# Mutating a minibinder against a PadR family regulator

The target was a PadR family transcriptional regulator from unclassified Theionarchaea.

Target sequence: MRNEETGGDPKFEKNLISGIISLILLAITEKSKEPLYGYRIWKEMEARENGKVSLKQGTIYPVLRTLQKEGLLESEIRASESGPARKYYWITAKGKGTLKIWKESWYNTRDFVESILGGETHE

Starting binder sequence: DDEKEFLIALFLKLDQLAESGDPNAGEAIDAVQQIADESEDASAEEIADRIYKKFDKKFLDELEKAVS

Predicted starting complex, target first:
């Protein structure tokens, strides 16, 4: 039966994204011109996923805290007149250097995986 | 308002404890961030209510005293 929903394998896709989530979150903060709070970071990720792979919003906060503890992000709690106080994050100089290294590792990993899969022509 | 000021003080205290390595504070600050982020239109009272329902009352009472 080929007419069932073909949205992929959500469990497999979740595992893939979870394995590189630190790279994704750090890259999002590097691309931003301003500090971001967690929901905004997650919305950027969700928009790029096109709804096919879903990590729950709550899964990103422990990762952000770890990135901060490692010195790759800084954070600040900011009050707001128009809403609740939130914790905002931005990338550090160490974070930018680390991101550059992680991007290289990702591209090498992508090339390796493609070499095993035989370079299928769906792109 | 007093609820908004209390929530800010609580948030700051949890953040401080989490940075010092307290594992309970680490989980708490993650949850508080999520509640605040999900509650864009909620009043300070509604947010406080969600936080109080989420955490152990004894833990919250101790934090409340610490932020005076």

None of these binders was made or assayed; all structures and binding effects are predictions.

## 1. D15S + A36G

In the starting binder, the first parent, D15 lay against target I77 and formed a salt bridge with target K87, while A36 rested on target P84. Predicted affinity decreased following D15S + A36G. Both smaller residues only grazed the target, suggesting that lost charge pairing, lost packing or glycine's helix-weakening flexibility was responsible. The parent was kept.

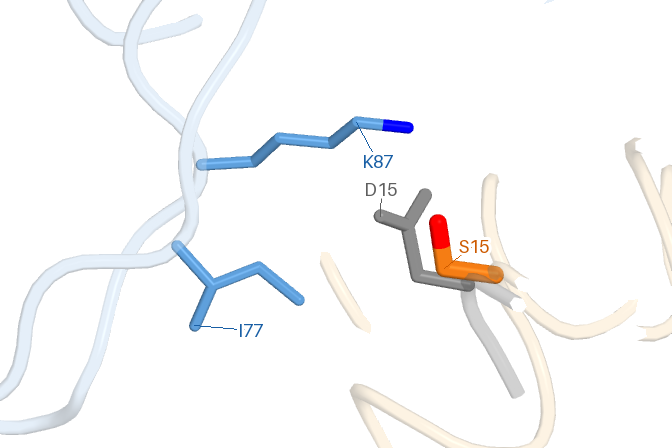
D15S beside target I77 and K87, with the old side chain gray, the new one orange and target residues blue. The close-ups each come from a single predicted structure, whose polar contacts are dashed; the text follows the consensus of the predictions, so the two can differ.

## 2. D37Q + E38Q

Binder D37, in helix 2, packed against target Y37 and Y39, hydrogen-bonded to the target's Y39 backbone and Y61, and paired with target R86. Binder E38 brushed target Q57. Engineered into the parent, these mutations greatly loosened predicted binding. No reliable pose emerged, plausibly because a longer, neutral glutamine could not sustain the aspartate's network, although E38Q may have contributed.

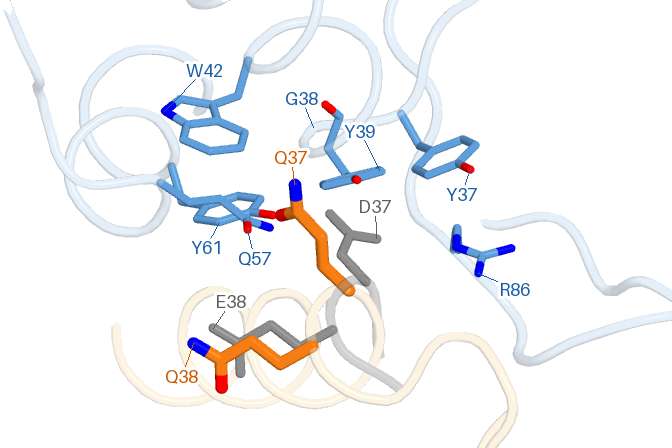
D37Q + E38Q, laid onto the parent's pose, near target Y39, Q57, Y61 and R86.

## 3. K4V + I8V

Early in binder helix 1, K4 hydrogen-bonded to the backbone of target S80, and I8 skimmed target A79 and A85. With both valines in place, predicted affinity fell. V4 had no persistent contact, and V8 only approached target A85. Valine's side chain cannot donate a hydrogen bond, which probably loosened the hold on this target loop.

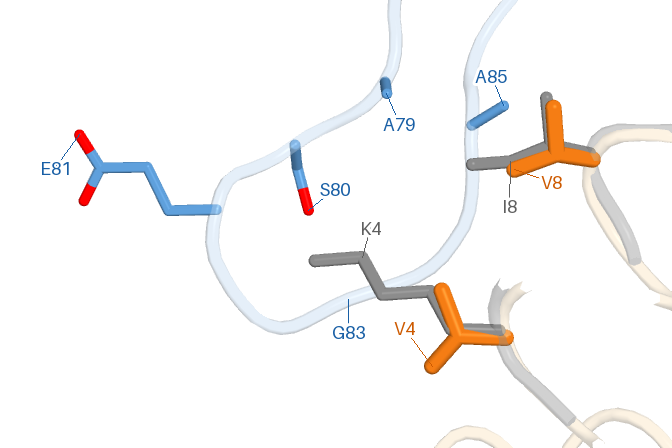
K4V + I8V near target A79, S80 and A85.

## 4. G26V + Q34E

In binder helix 2, G26 lay just within reach of target R65, and Q34 leaned on target Y61. When G26V + Q34E was modeled, the complex was destabilized. Yet V26 packed against target R65, E34 met target G58 and Y61, and new hydrogen bonds appeared nearby. The contacts did not explain the decline.

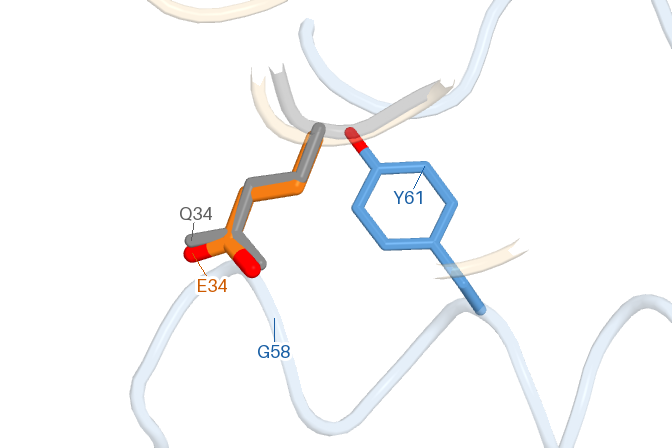
Q34E beside target G58 and Y61.

## 5. F11H + E38K

Binder F11 nestled among target I77, A85, R86 and K87, whereas binder E38 was peripheral. Grafting these mutations onto the parent loosened its predicted grip. H11 hydrogen-bonded to the target A85 backbone but packed only against target I77 and A85, and binder K38 found no lasting partner. A smaller, more polar ring may have filled the site less well.

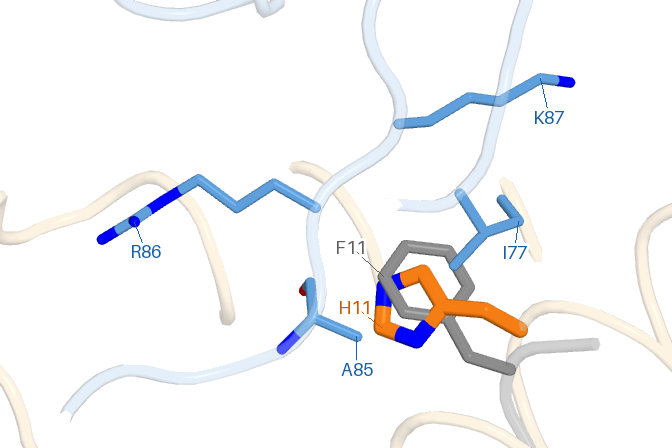
F11H among target I77, A85, R86 and K87.

## 6. E27W + D37L

Binder E27 scarcely reached target R65, while binder D37 engaged target Y37, Y39, Y61 and R86. Predicted affinity decreased sharply following E27W + D37L. The mutant had no dependable pose. Leucine offers neither charge nor side-chain hydrogen bonds, a likely cause, though the bulky tryptophan could also have interfered.

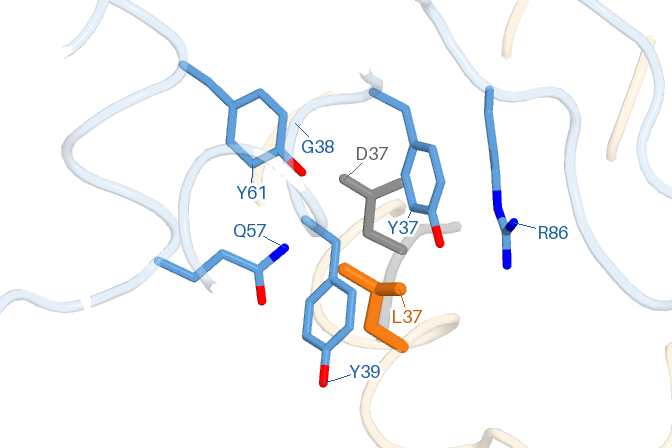
D37L near target Y37, Y39, Y61 and R86.

## 7. F11Y + I47K

Binder F11 covered target I77 and A85 through K87, and I47, in binder helix 3, contacted target P84. Engineered into the parent, the pair weakened predicted binding. Y11 added a hydrogen bond to the target K87 backbone, and binder K47 bonded to target S82. However, the pose shifted and binder K4 and E19 lost their hydrogen bonds, so the new bonds apparently came at a price.

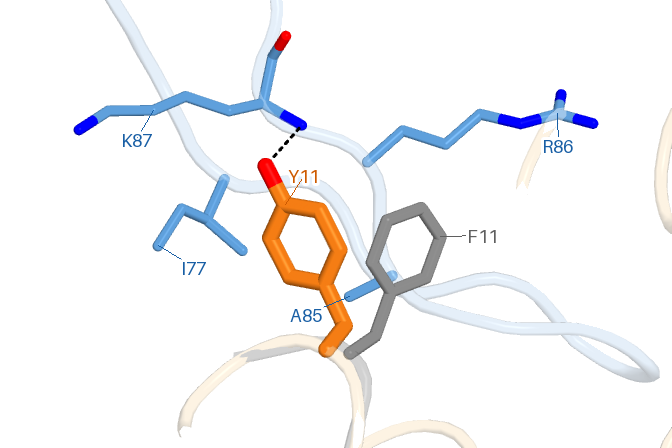
F11Y among target I77, A85, R86 and K87, with the parent laid onto the new pose.

## 8. A18S + Q33E

Binder A18 had no regular target contact; binder Q33 lay against target Y61 and K87 and hydrogen-bonded to target Y89. When both were replaced, predicted affinity fell. E33 kept those interactions and added packing with target Y89, while S18 grazed target R65. Binder F11 and D15 lost some packing, which might explain the drop, but neither mutation could be singled out.

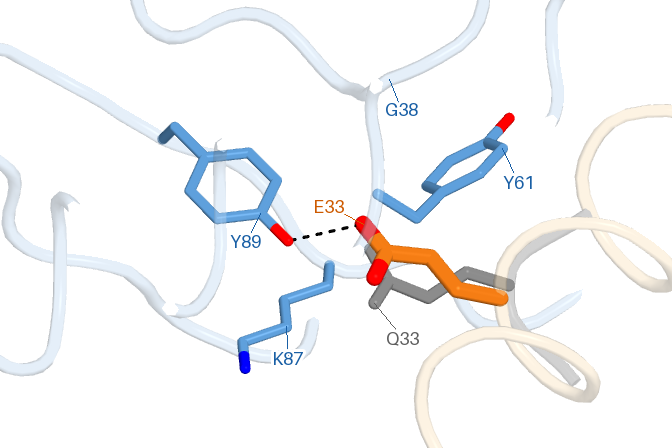
Q33E beside target Y61, K87 and Y89.

## 9. F11Y + A36P

Binder F11 and A36 contacted neighboring target patches, around A85 and at P84 respectively. When F11Y + A36P was modeled, the complex was severely destabilized. No credible pose was found. Proline lacks the backbone NH that a helix needs and may have distorted helix 2 just before binder D37.

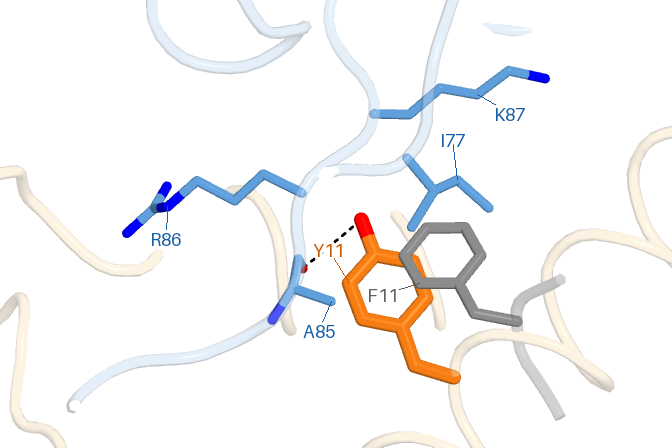
F11Y near target I77, A85, R86 and K87.

## 10. L12E + Q33V

Binder L12 rested on target I77, and binder Q33 hydrogen-bonded to target Y89. Grafting on these mutations weakened the parent's predicted hold. E12 still met target I77, and V33 packed against target Y61 and K87 without the hydrogen bond. Either the missing bond or a charge beside a hydrophobic residue could have been costly.

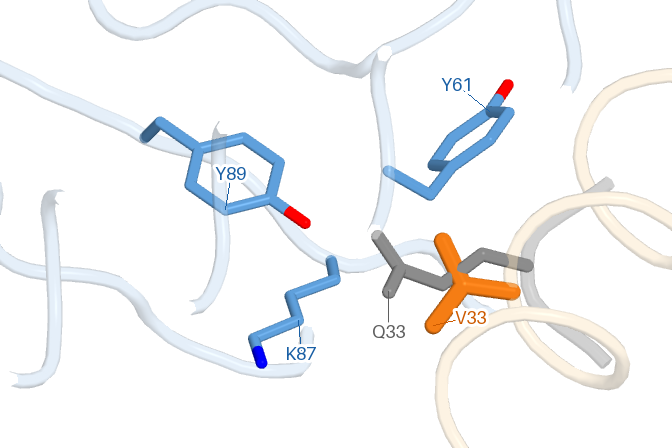
Q33V beside target Y61, K87 and Y89.

## 11. F11M + D30E

Binder F11 spanned target I77 and A85 through K87; binder D30 lay on target Y61 and P62 and formed a salt bridge with target R65. Predicted affinity decreased relative to the parent. The binder shifted, leaving M11 on target A85 and R86 and moving E30 to target Q57 and G58. The missing ring may have allowed this slippage, but its effect was not isolated.

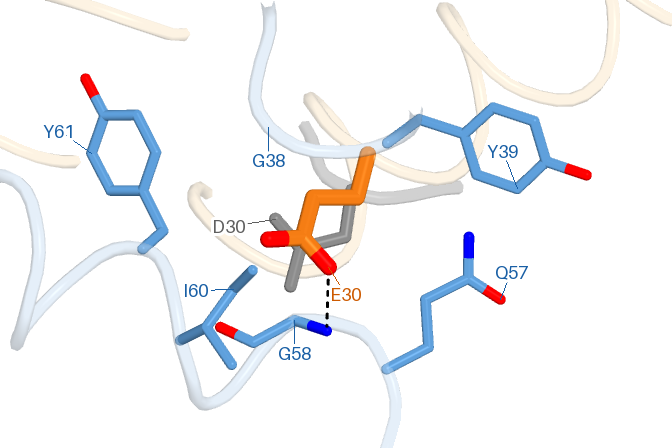
D30E near target Q57, G58 and Y61, with the parent laid onto the new pose.

## 12. G26E + E40I

Binder G26 hardly touched target R65, and binder loop residue E40 skirted target Y37, P84 and R86. Engineered into the parent, these mutations roughly preserved predicted binding. E26 formed salt bridges with target R65 and K69, while I40 remained marginal. Competition from water may have limited the value of those bridges. The parent was retained.

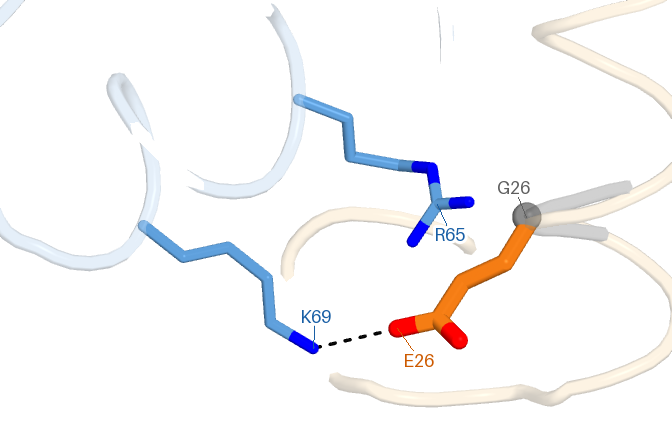
G26E beside target R65 and K69.

## 13. F11Y + E38Q

Binder F11 reached from target I77 to K87, and binder E38 lightly met target Q57. With F11Y + E38Q, predicted affinity fell. Q38 stayed peripheral. Y11 hydrogen-bonded to the target A85 backbone but no longer packed against target K87, and binder D15 lost its packing on target I77. The hydroxyl may have disturbed the local fit.

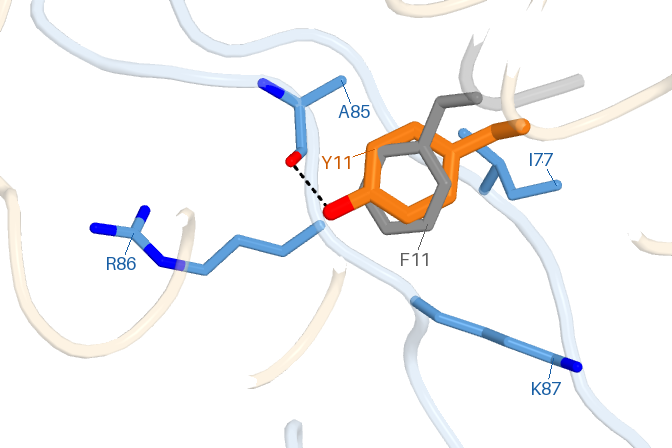
F11Y among target I77, A85, R86 and K87.

## 14. K4R + E27A

Binder K4 bonded to the target S80 backbone, and binder E27 only brushed target R65. When K4R + E27A was modeled, the complex was essentially unaffected. R4 kept the hydrogen bond and A27 made no consistent contact, suggesting that another long donor sufficed and the glutamate was dispensable. Neither mutation was carried forward.

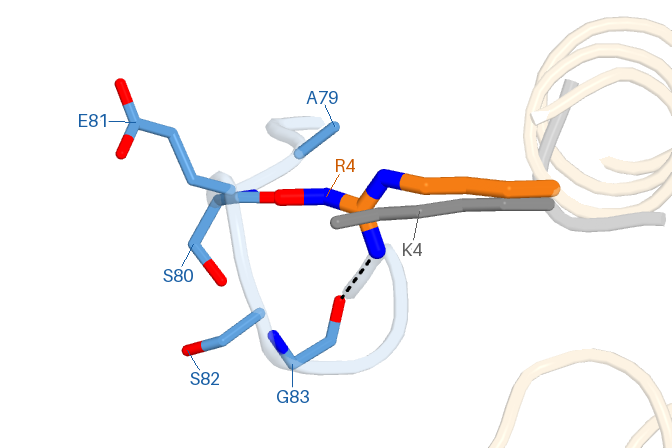
K4R beside the target segment from A79 to G83.

## 15. E19R + I29L

Binder E19, in helix 1, hydrogen-bonded to target Q68, and I29, in helix 2, grazed target R65. Grafting on these mutations improved the parent's predicted grip. R19 formed a salt bridge with target E74 and hydrogen-bonded to target S75, including its backbone, while L29 just reached target K87. Arginine's reach to this strand was a plausible cause, though leucine may have helped. This mutant became the parent.

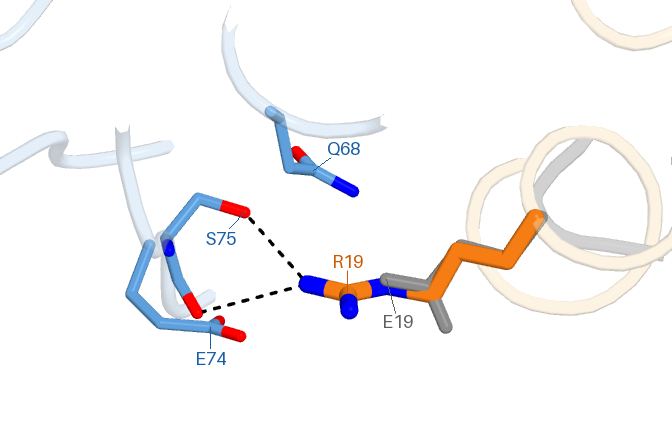
E19R near target Q68, E74 and S75.

## 16. D30E + Q34L

Binder D30 paired with target R65 while lying on target Y61 and P62, and binder Q34 also contacted target Y61. Predicted affinity was approximately maintained against the new parent. E30 kept the aspartate's interactions, and L34 spread across target Q57, G58 and Y61. A longer acid thus seemed tolerable here, but the extra packing brought no net benefit, and the parent stayed.

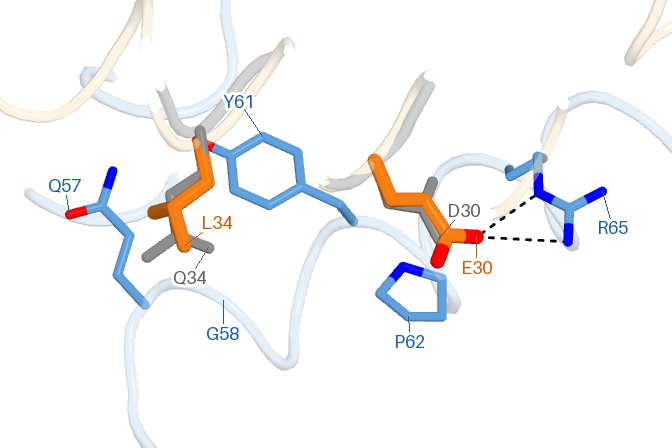
D30E + Q34L near target Q57, G58, Y61, P62 and R65.

## 17. R19S + E40W

Binder R19 engaged target E74 and S75, while binder E40 hovered near the target's P84 loop. Engineered into the parent, R19S + E40W loosened predicted binding. S19 only brushed target Q68, and W40 gained no firm contact despite its size. Serine was probably too short to reach the strand.

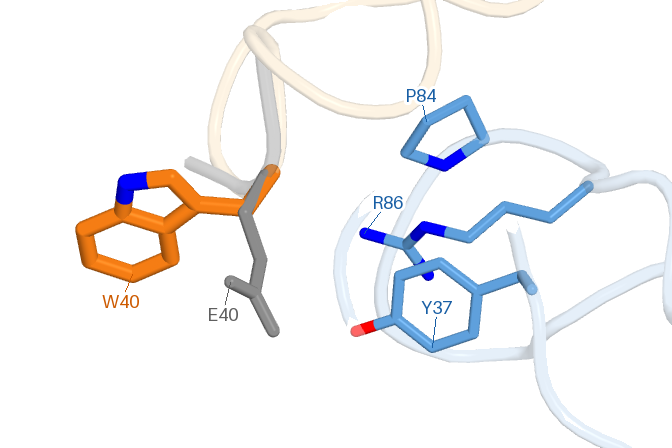
E40W near target Y37, P84 and R86.

## 18. D30N + D37N

Binder D30 and D37 formed salt bridges with target R65 and R86, respectively. When both became asparagine, predicted affinity fell steeply. No trustworthy pose remained. Because asparagine nearly matches aspartate in shape, the result pointed to a need for negative charge at one or both positions.

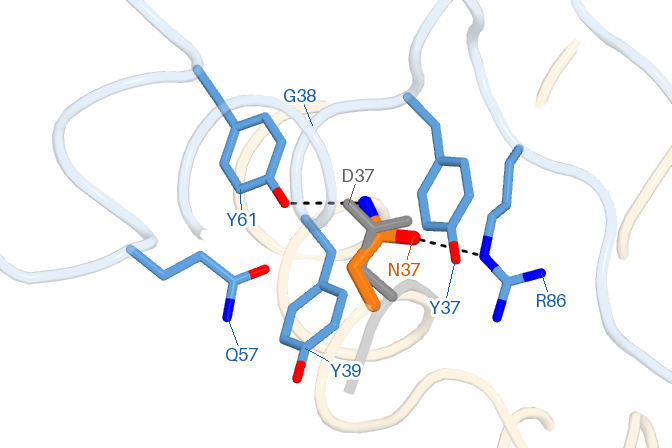
D37N near target Y37, Y39, Y61 and R86.

## 19. Q33E + A36I

Binder Q33 contacted target Y61, K87 and Y89, and binder A36 lay on target P84. When Q33E + A36I was modeled, the complex was stabilized. E33 kept the hydrogen bond to target Y89 and added packing there, while I36 rested on target P84. Binder R19 lost its salt bridge. Isoleucine may have covered the proline better, but since Q33E had fared worse with another partner and parent, credit remained uncertain. Both mutations were kept.

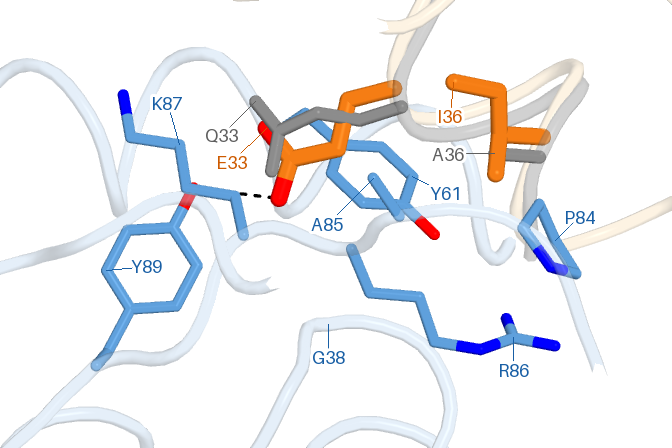
Q33E + A36I near target Y61, P84, K87 and Y89.

## What the predictions favor

The best design carried E19R + I29L + Q33E + A36I and was predicted to bind far better than the starting binder, with a confidently modeled interface.

Final binder sequence: DDEKEFLIALFLKLDQLARSGDPNAGEALDAVEQIIDESEDASAEEIADRIYKKFDKKFLDELEKAVS

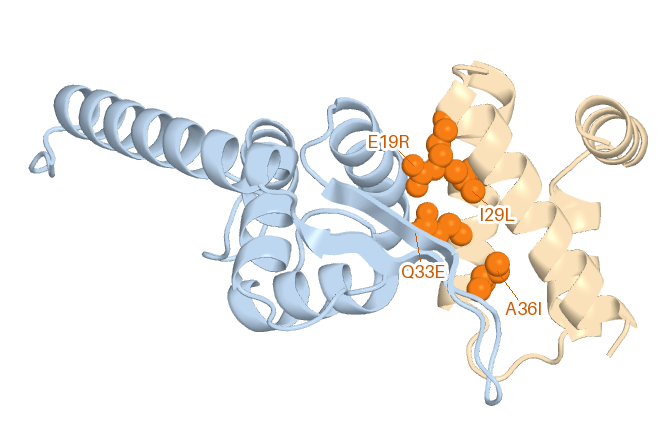
The final complex, with the target pale blue, the binder pale orange and side chains differing from the start as orange spheres.

On binder helix 2, the predictions favor aspartate at 37, facing target Y39, Y61 and R86; every mutant that replaced it lost a reliable pose. They also favor an acid at 30 for target R65, a hydrogen-bonding side chain at 33 for target Y89, and hydrophobic residues at 36 and, in helix 3, at 47 against target P84.

On helix 1, they favor a long hydrogen-bond donor at 4 for the target S80 backbone, phenylalanine at 11 and leucine at 12 against target I77, aspartate at 15 for target K87, and arginine at 19 for target S75.

They disfavor neutralizing the central acids, putting glycine or proline at 36, and trading the phenyl ring at 11 for a polar or flexible side chain. Added bulk at 40 and extra contacts at 26 or 34 showed no predicted benefit. Because every mutation was tried alongside another, each of these preferences remains an inference.